Target, the prefoldin alpha subunit of land plants: MATNRSNRSQDETRVKIEQYETFVDKRLKPDLVTAIGLRDKVLEQQKVYSDLAKNIILLQEQKLTKLRTMINLGSELYGQAEVPDATRIFVNIGLGFHAEFTLDEALGFIVEKDKMLSKQVEEHTAQVANIKAQIKLVVEGIRELMNMAS

Starting binder: EPPFIRFSGDFFSDARFSGKFFFITAKNFPKLLDIFFAVLDFLSDHADDGDDDDGSDKFFKRDLLEELAFILRIFFKLFWKYEKRRRRRRQ

Backbone model:
């Protein structure tokens, strides 16, 4: 009689442990990966605009108004391109829209875009931290249940 | 001269959809508002379905809405700048 009740209690605890492990593995960990991916995508966009700002500053310092460059048109074909007015550039403003700016306007735009992206990074970073904390709490709960089943 | 915008389809689909140009004009502005409100309506209609514990969908939809509003603000700035320059040239 006592052995059978002890076995039922161990079986019920093992079922709960399995349920919590499944929740971590099938819900929380995938959600964490997704949240990290969203944050990292925004960080990558920030780097693109940071690099663009550095290049714009270089163009201003060199006082370049005309550029020549080589463009790879395919793996075996190259074309020479001339930028007849390097004082105005096209910038990706989001969702694939490109707008023409002077160099100063582009720097101003980058400041504003970075403000938006920094807010998004902060929000995604908080979400990542929240999911990590949930995983930690559930894993600690599993450990407590496993100790009880011993 | 109206500002020139290049549209790319990289956000929604296949990487093969790239590099389309759109002018910002008075004609284009109402279309952009229509797109913005259509996305807003879509997100509002799905709010009850997507408000559960799936925080990833909530953040993705919010990021999209924020980016659309930001793009509209940039379009407004460019449009008003174009109109000011056009009026000065005619004086």
């Amino acid at each position: 009689m006592a052995t059978n009740r002890s076995n039922r209690s161990q079986d019920e605890t093992r079922v709960k442990i399995e349920q919590y492990e499944t929740f971590v593995d099938k819900r929380l960990k995938p959600d964490l990966v997704t949240a990290i991916g969203l944050r990292d995508k925004v960080l990558e966009q920030q780097k693109v605009y940071s690099d663009l700002a550095k290049n714009i500053i270089l163009l201003q310092e060199q006082k370049l108004t005309k550029l020549r460059t080589m463009i790879n048109l395919g793996s075996e074909l190259y074309g020479q391109a001339e930028v007849p007015d390097a004082t105005r550039i096209f910038v990706n403003i989001g969702l694939g829209f490109h707008a023409e700016f002077t160099l100063d306007e582009a720097l101003g735009f980058i400041v504003e875009k970075d403000k938006m992206l920094s807010k998004q990074v902060e929000e995604h970073t908080a979400q990542v931290a929240n999911i990590k904390a949930q995983i930690k709490l559930v894993v600690e709960g599993i450990r407590e249940l496993m100790n009880m089943a011993s | 001269e109206p500002p020139f915008i290049r549209f790319s389809g990289d956000f929604f689909s296949d990487a093969r959809f790239s590099g389309k140009f759109f002018f910002i004009t008075a004609k284009n502005f109402p279309k952009l508002l229509d797109i913005f409100f259509a996305v807003l309506d879509f997100l509002s209609d799905h709010a009850d379905d997507g408000d559960d514990d799936d925080g990833s969908d909530k953040f993705f939809k919010r990021d999209l809405l924020e980016e659309l509003a930001f793009i509209l603000r940039i379009f407004f700035k460019l449009f008003w700048k174009y109109e000011k320059r056009r009026r000065r040239r005619r004086q």

All structures and binding effects described here come from computation, not measurement.

## Candidate 1

The binder's Glu66, in helix 2, changes to Trp. The glutamate forms a salt bridge with target Lys119 and a hydrogen bond with Gln120, close to the like-charged Glu123. Predicted affinity is lower, and the starting binder remains the working design. No reliable pose emerges; a bulky ring may fit this polar patch poorly.

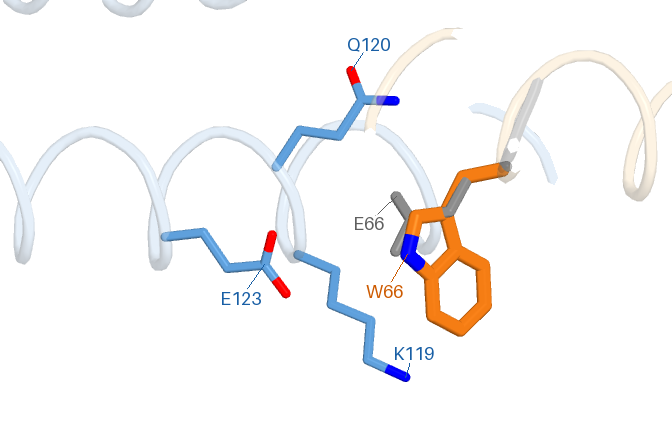
Glu66 to Trp near Lys119, Gln120 and Glu123, with the old side chain gray, the new one orange and target residues blue. Only one of the repeated predictions is pictured each time, with dashes for its possible hydrogen bonds; the description keeps to bonds found in a majority of the models.

## Candidate 2

Next comes Asp63 to Trp, also in helix 2. The aspartate rests against target Gln120 and hydrogen-bonds to His124. With lower predicted affinity, the candidate is dropped. Its placement is uncertain, but tryptophan is much larger and cannot accept a hydrogen bond as a carboxylate does.

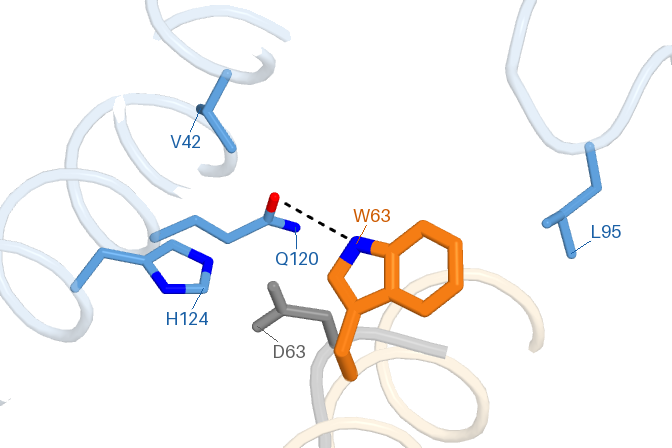
Asp63 to Trp beside target Gln120 and His124.

## Candidate 3

Helix 2 takes Glu67 to Leu, Phe70 to Arg and Leu78 to Tyr. Glu67 meets target Leu95 and pairs with Lys113; Phe70 lies against target Phe109, Glu112, Lys113 and Met116; Leu78 touches target Phe101.

Predicted affinity is much lower, so none is kept. The model finds no dependable pose. Losing a salt bridge and putting charge into a packed site could both contribute.

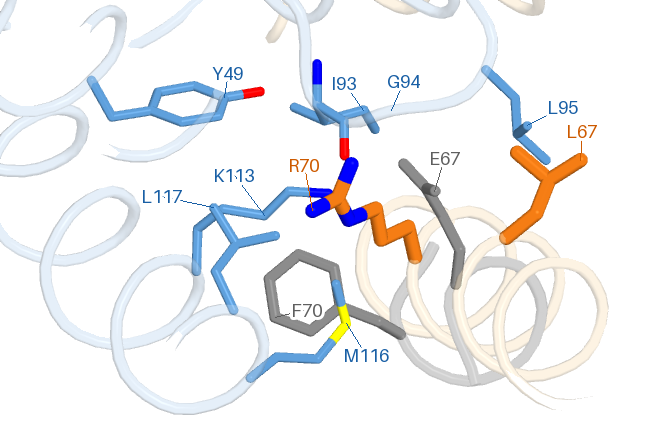
Glu67 to Leu and Phe70 to Arg, overlaid on the earlier pose, near target Leu95, Lys113 and Met116.

## Candidate 4

Asp63 to Glu lengthens the side chain facing target Gln120 and His124. Predicted affinity is essentially unchanged, and aspartate stays. Glutamate makes the same contacts, suggesting that either carboxylate serves here.

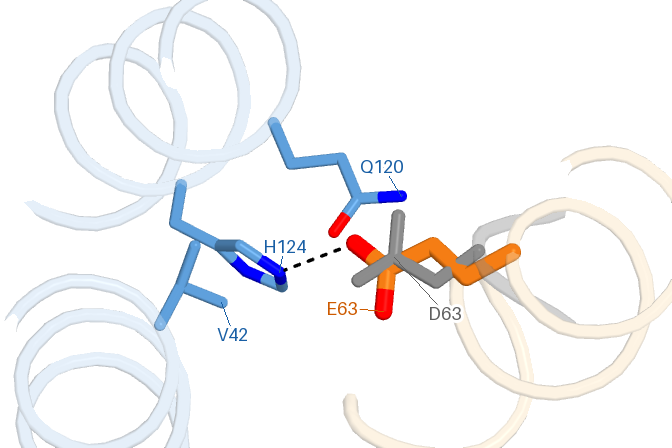
Asp63 to Glu with target Val42, Gln120 and His124.

## Candidate 5

Ala15 to Gly alters a binder loop residue with no lasting target contact. This leaves predicted affinity about level, and the working design stands. Glycine makes no steady contact either, and small rearrangements elsewhere appear to balance out.

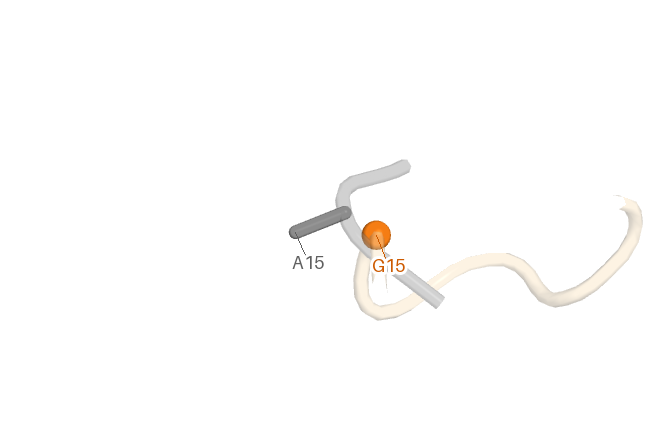
Ala15 to Gly, with no target residue nearby.

## Candidate 6

This candidate combines Phe59 to Gln, Arg62 to Lys and Phe70 to Leu in helix 2. Phe59 leans on target His124 and Gln127, Arg62 pairs with target Glu123, and Phe70 occupies the patch around target Phe109 and Met116.

Predicted affinity is lower, and the set is discarded. The pose is unreliable. Leucine may cover the patch less fully than phenylalanine, though the replacements cannot be judged separately.

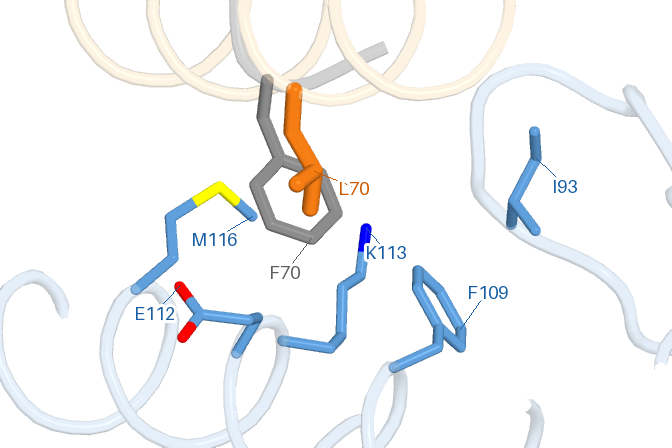
Phe70 to Leu among target Phe109, Glu112, Lys113 and Met116.

## Candidate 7

The replacements are Asp63 to Asn, Glu67 to Asp and Ile74 to Lys. In helix 2, these residues respectively meet target Gln120 and His124, Leu95 and Lys113, and Ile93 and Phe109.

The result is far lower predicted affinity, and all are abandoned. No trustworthy pose is found. Burying lysine among hydrophobic side chains is a plausible cost, as is shortening the acid that reaches target Lys113.

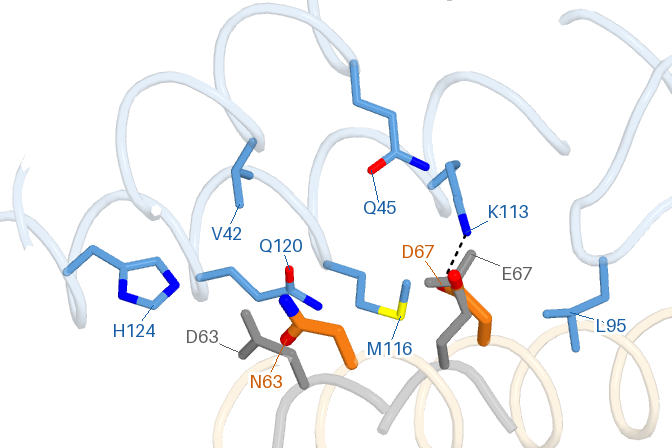
Glu67 to Asp and Asp63 to Asn near target Lys113, Gln120 and His124.

## Candidate 8

Phe21 to Tyr adds a hydroxyl to a residue in the binder's strand 2 that has no steady target contact. Predicted affinity is higher, making this the working design. Tyr21 settles against target His98, while binder Phe36 gains contact with target Phe97. A more polar ring may suit the histidine, although no hydrogen bond from it is seen.

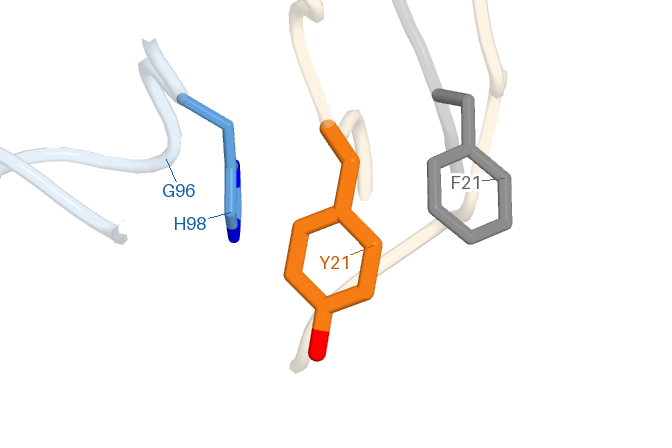
Phe21 to Tyr near target Gly96 and His98, with the old binder overlaid on the new pose.

## Candidate 9

Next door, Lys20 to Leu replaces a residue that only grazes target Gly96. The lower predicted affinity rules it out. Leucine makes no lasting contact, and the binder shifts: strand 2 loses contacts around target Phe97 as strand 1 engages Ala99 and Glu100. These contacts do not clearly explain the loss.

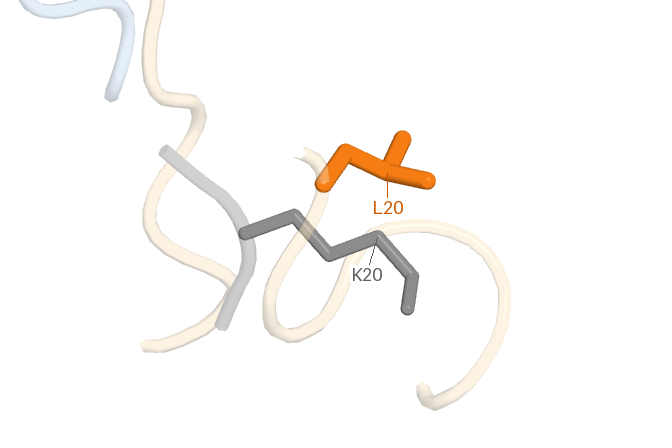
Lys20 to Leu, with the old binder overlaid on the new pose and no target residue nearby.

## Candidate 10

In strand 2, Phe22 changes to Pro. Phe22 touches target Phe97 and makes backbone hydrogen bonds with Gly96 and His98. Predicted affinity is much lower; phenylalanine stays. Proline merely brushes target His98. Lacking both an aromatic ring and a backbone NH, it probably disrupts packing and strand pairing together.

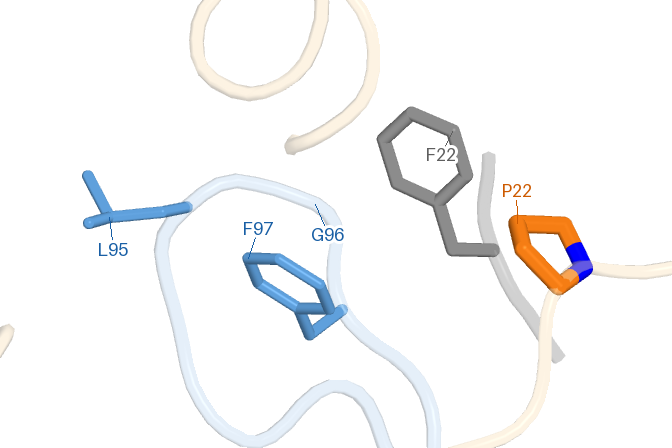
Phe22 to Pro facing target Leu95, Gly96 and Phe97.

## Candidate 11

Phe4 to Lys, in strand 1, accompanies Asp63 to Asn and Glu67 to Gln. Phe4 has no steady contact, whereas Asp63 hydrogen-bonds to target His124 and Glu67 pairs with target Lys113.

Together they give lower predicted affinity and are set aside. In a shifted pose, Lys4 meets target Phe90 and bonds to the backbone of Glu100. Gln67 touches target Leu95 and Met116, but the links to His124 and Lys113 vanish, so neutralizing the acids may outweigh the gains.

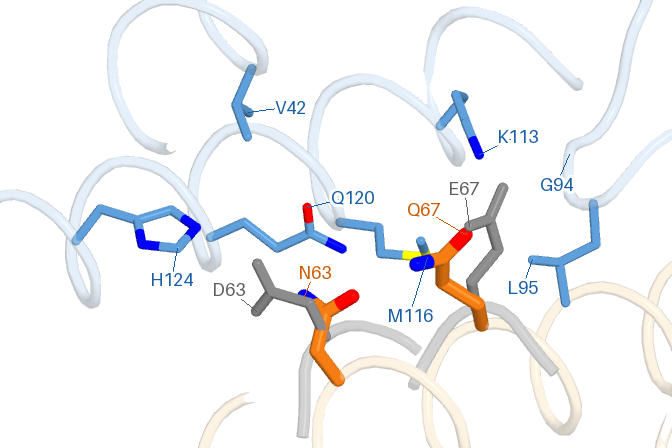
Glu67 to Gln and Asp63 to Asn near target Leu95, Met116 and Gln120.

## Candidate 12

Phe23 to Arg places a charge in strand 2, where the ring lies against target Phe90 and His98. Here predicted affinity is higher, and the candidate becomes the working design.

Arg23 itself makes no steady contact. Instead, the binder repositions so that strand 1 takes over the pairing, with Pro3 touching target Glu100 and Phe4 bonding to its backbone. Arginine may disfavor the old arrangement, but similar shifts in candidates 9 and 11 show that the shift alone does not explain the gain.

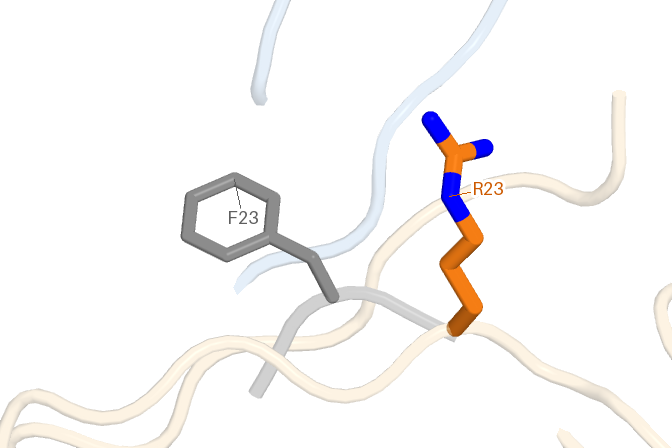
Phe23 to Arg, with the old binder overlaid on the new pose and no target residue nearby.

## Candidate 13

Phe59 to Ala removes the helix 2 ring resting on target His124 and Gln127. Predicted affinity hardly moves, and the replacement is not adopted. Alanine only skims target Leu38 and His124, so the ring's contacts seem to add little.

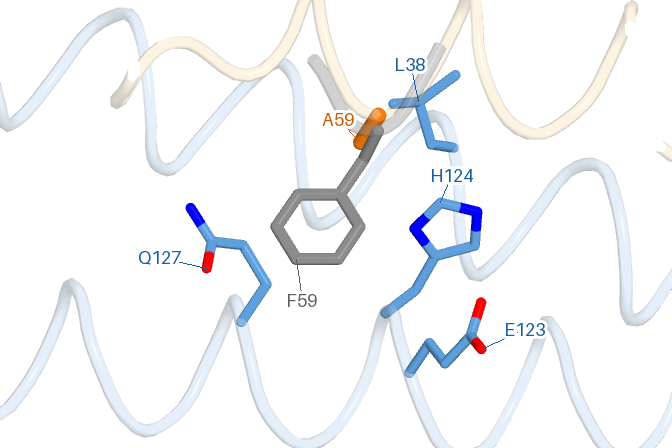
Phe59 to Ala near target Leu38, His124 and Gln127.

## Candidate 14

Arg6 to Leu, Ser18 to Pro and Glu66 to Asp arrive together. Arg6, in strand 1, pairs with the backbone of target His98; Ser18 sits in a loop without steady contact; Glu66 hydrogen-bonds to target Gln120.

Predicted affinity is higher, and all three enter the working design. Leu6 preserves the backbone pairing, Pro18 stays clear of the target, and Asp66 gives up its hydrogen bond. Binder Phe11 gains contact with target Gly96, and binder Asp63 a backbone hydrogen bond with target Gln120. Proline might stiffen the loop, but no single replacement can be credited.

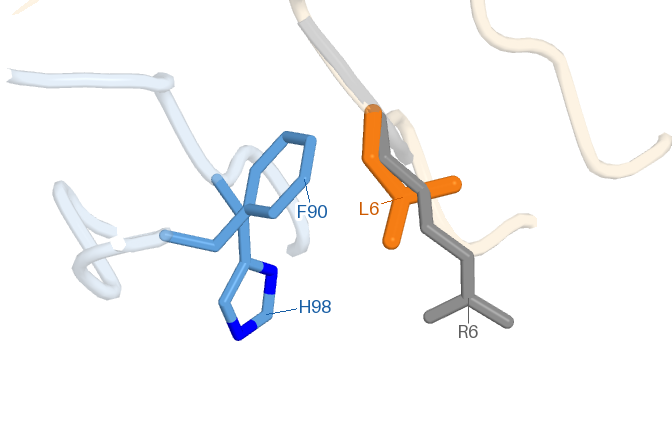
Arg6 to Leu beside target Phe90 and His98.

## Candidate 15

Phe7 to Val shrinks a strand 1 residue that covers target Gly96 and Phe97. Because predicted affinity is lower, phenylalanine is retained. Valine still touches Phe97 but loses Gly96, suggesting that it is too small to span this surface.

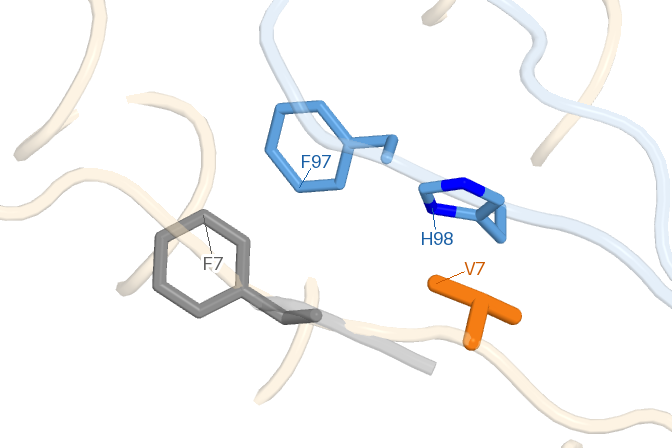
Phe7 to Val near target Phe97 and His98, with the old binder overlaid on the new pose.

## Candidate 16

Ile5 to Arg changes the strand 1 residue that sits against target Ala99. Predicted affinity is far lower, and isoleucine stays. Arginine finds no stable contact, and binder Phe4 loses both target Phe90 and its backbone pairing with Glu100. A long, charged side chain probably fits this nonpolar site badly and unsettles the strand.

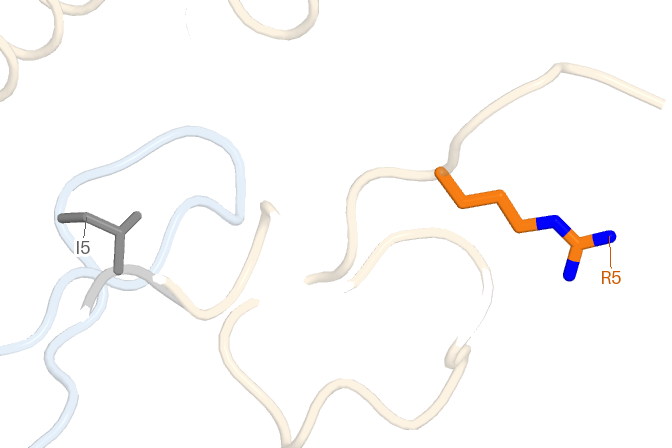
Ile5 to Arg, with the old binder overlaid on the new pose and no target residue nearby.

## Candidate 17

Ile5 to Arg and Phe7 to Val are combined with Phe37 to Glu. Ile5 and Phe7 touch target Ala99, Gly96 and Phe97, while Phe37, in helix 1, has no steady contact.

This set has much lower predicted affinity and is rejected. Arg5 and Val7 now pair with the backbones of target Glu100 and His98, as though the strand has slipped by one residue. Glu37 stays clear of the target. Lost hydrophobic packing along strand 1 is a likely cause.

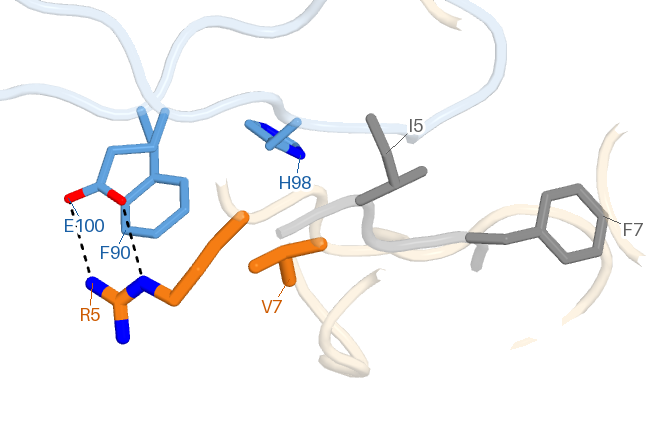
Ile5 to Arg and Phe7 to Val near target Phe90, His98 and Glu100, with the old binder overlaid on the new pose.

## Candidate 18

Gly19 to Ser adds a small side chain to a binder loop position without steady target contact. Predicted affinity is about the same, so glycine remains. Serine also stays off the target, and a new contact between binder Phe12 and target Leu95 brings no evident benefit.

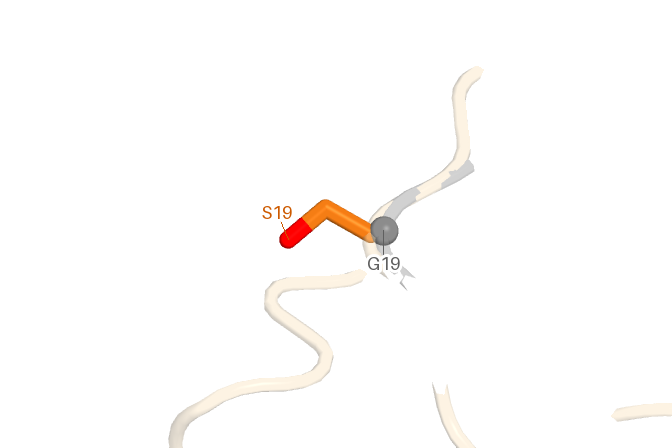
Gly19 to Ser, with no target residue nearby.

## What the target favors

Candidate 14 is the best design overall, with a confidently modelled interface and much higher predicted affinity than the start. It carries Arg6 to Leu, Ser18 to Pro, Phe21 to Tyr, Phe23 to Arg and Glu66 to Asp.

Final binder: EPPFILFSGDFFSDARFPGKYFRITAKNFPKLLDIFFAVLDFLSDHADDGDDDDGSDKFFKRDLLDELAFILRIFFKLFWKYEKRRRRRRQ

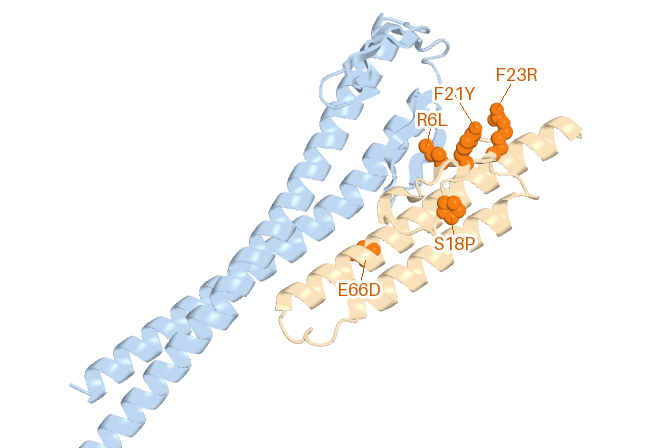
The final complex, with the target pale blue, the binder pale orange and side chains that differ from the start as orange spheres.

The predictions favor a binder strand that pairs with the target backbone at Gly96, His98 and Glu100, here through Ser8, Leu6 and Phe4. That strand needs a hydrophobic side chain at position 5, facing target Ala99, and a large one such as phenylalanine at position 7, over target Gly96 and Phe97.

Alongside it, binder Phe70, Ile71, Ile74, Phe75 and Leu78 present a nonpolar helix face to target Ile93, Leu95, Phe97, Phe101, Phe109 and Met116. Acids appear useful at binder position 63, facing target His124, and position 67, facing target Lys113. Support for these helix preferences comes mostly from modelled contacts and combined replacements. Binder positions 15, 19 and 59 tolerate the changes tried.

The predictions argue against charge in the hydrophobic contacts, tryptophan at binder positions 63 and 66, and proline where a strand must pair with the target.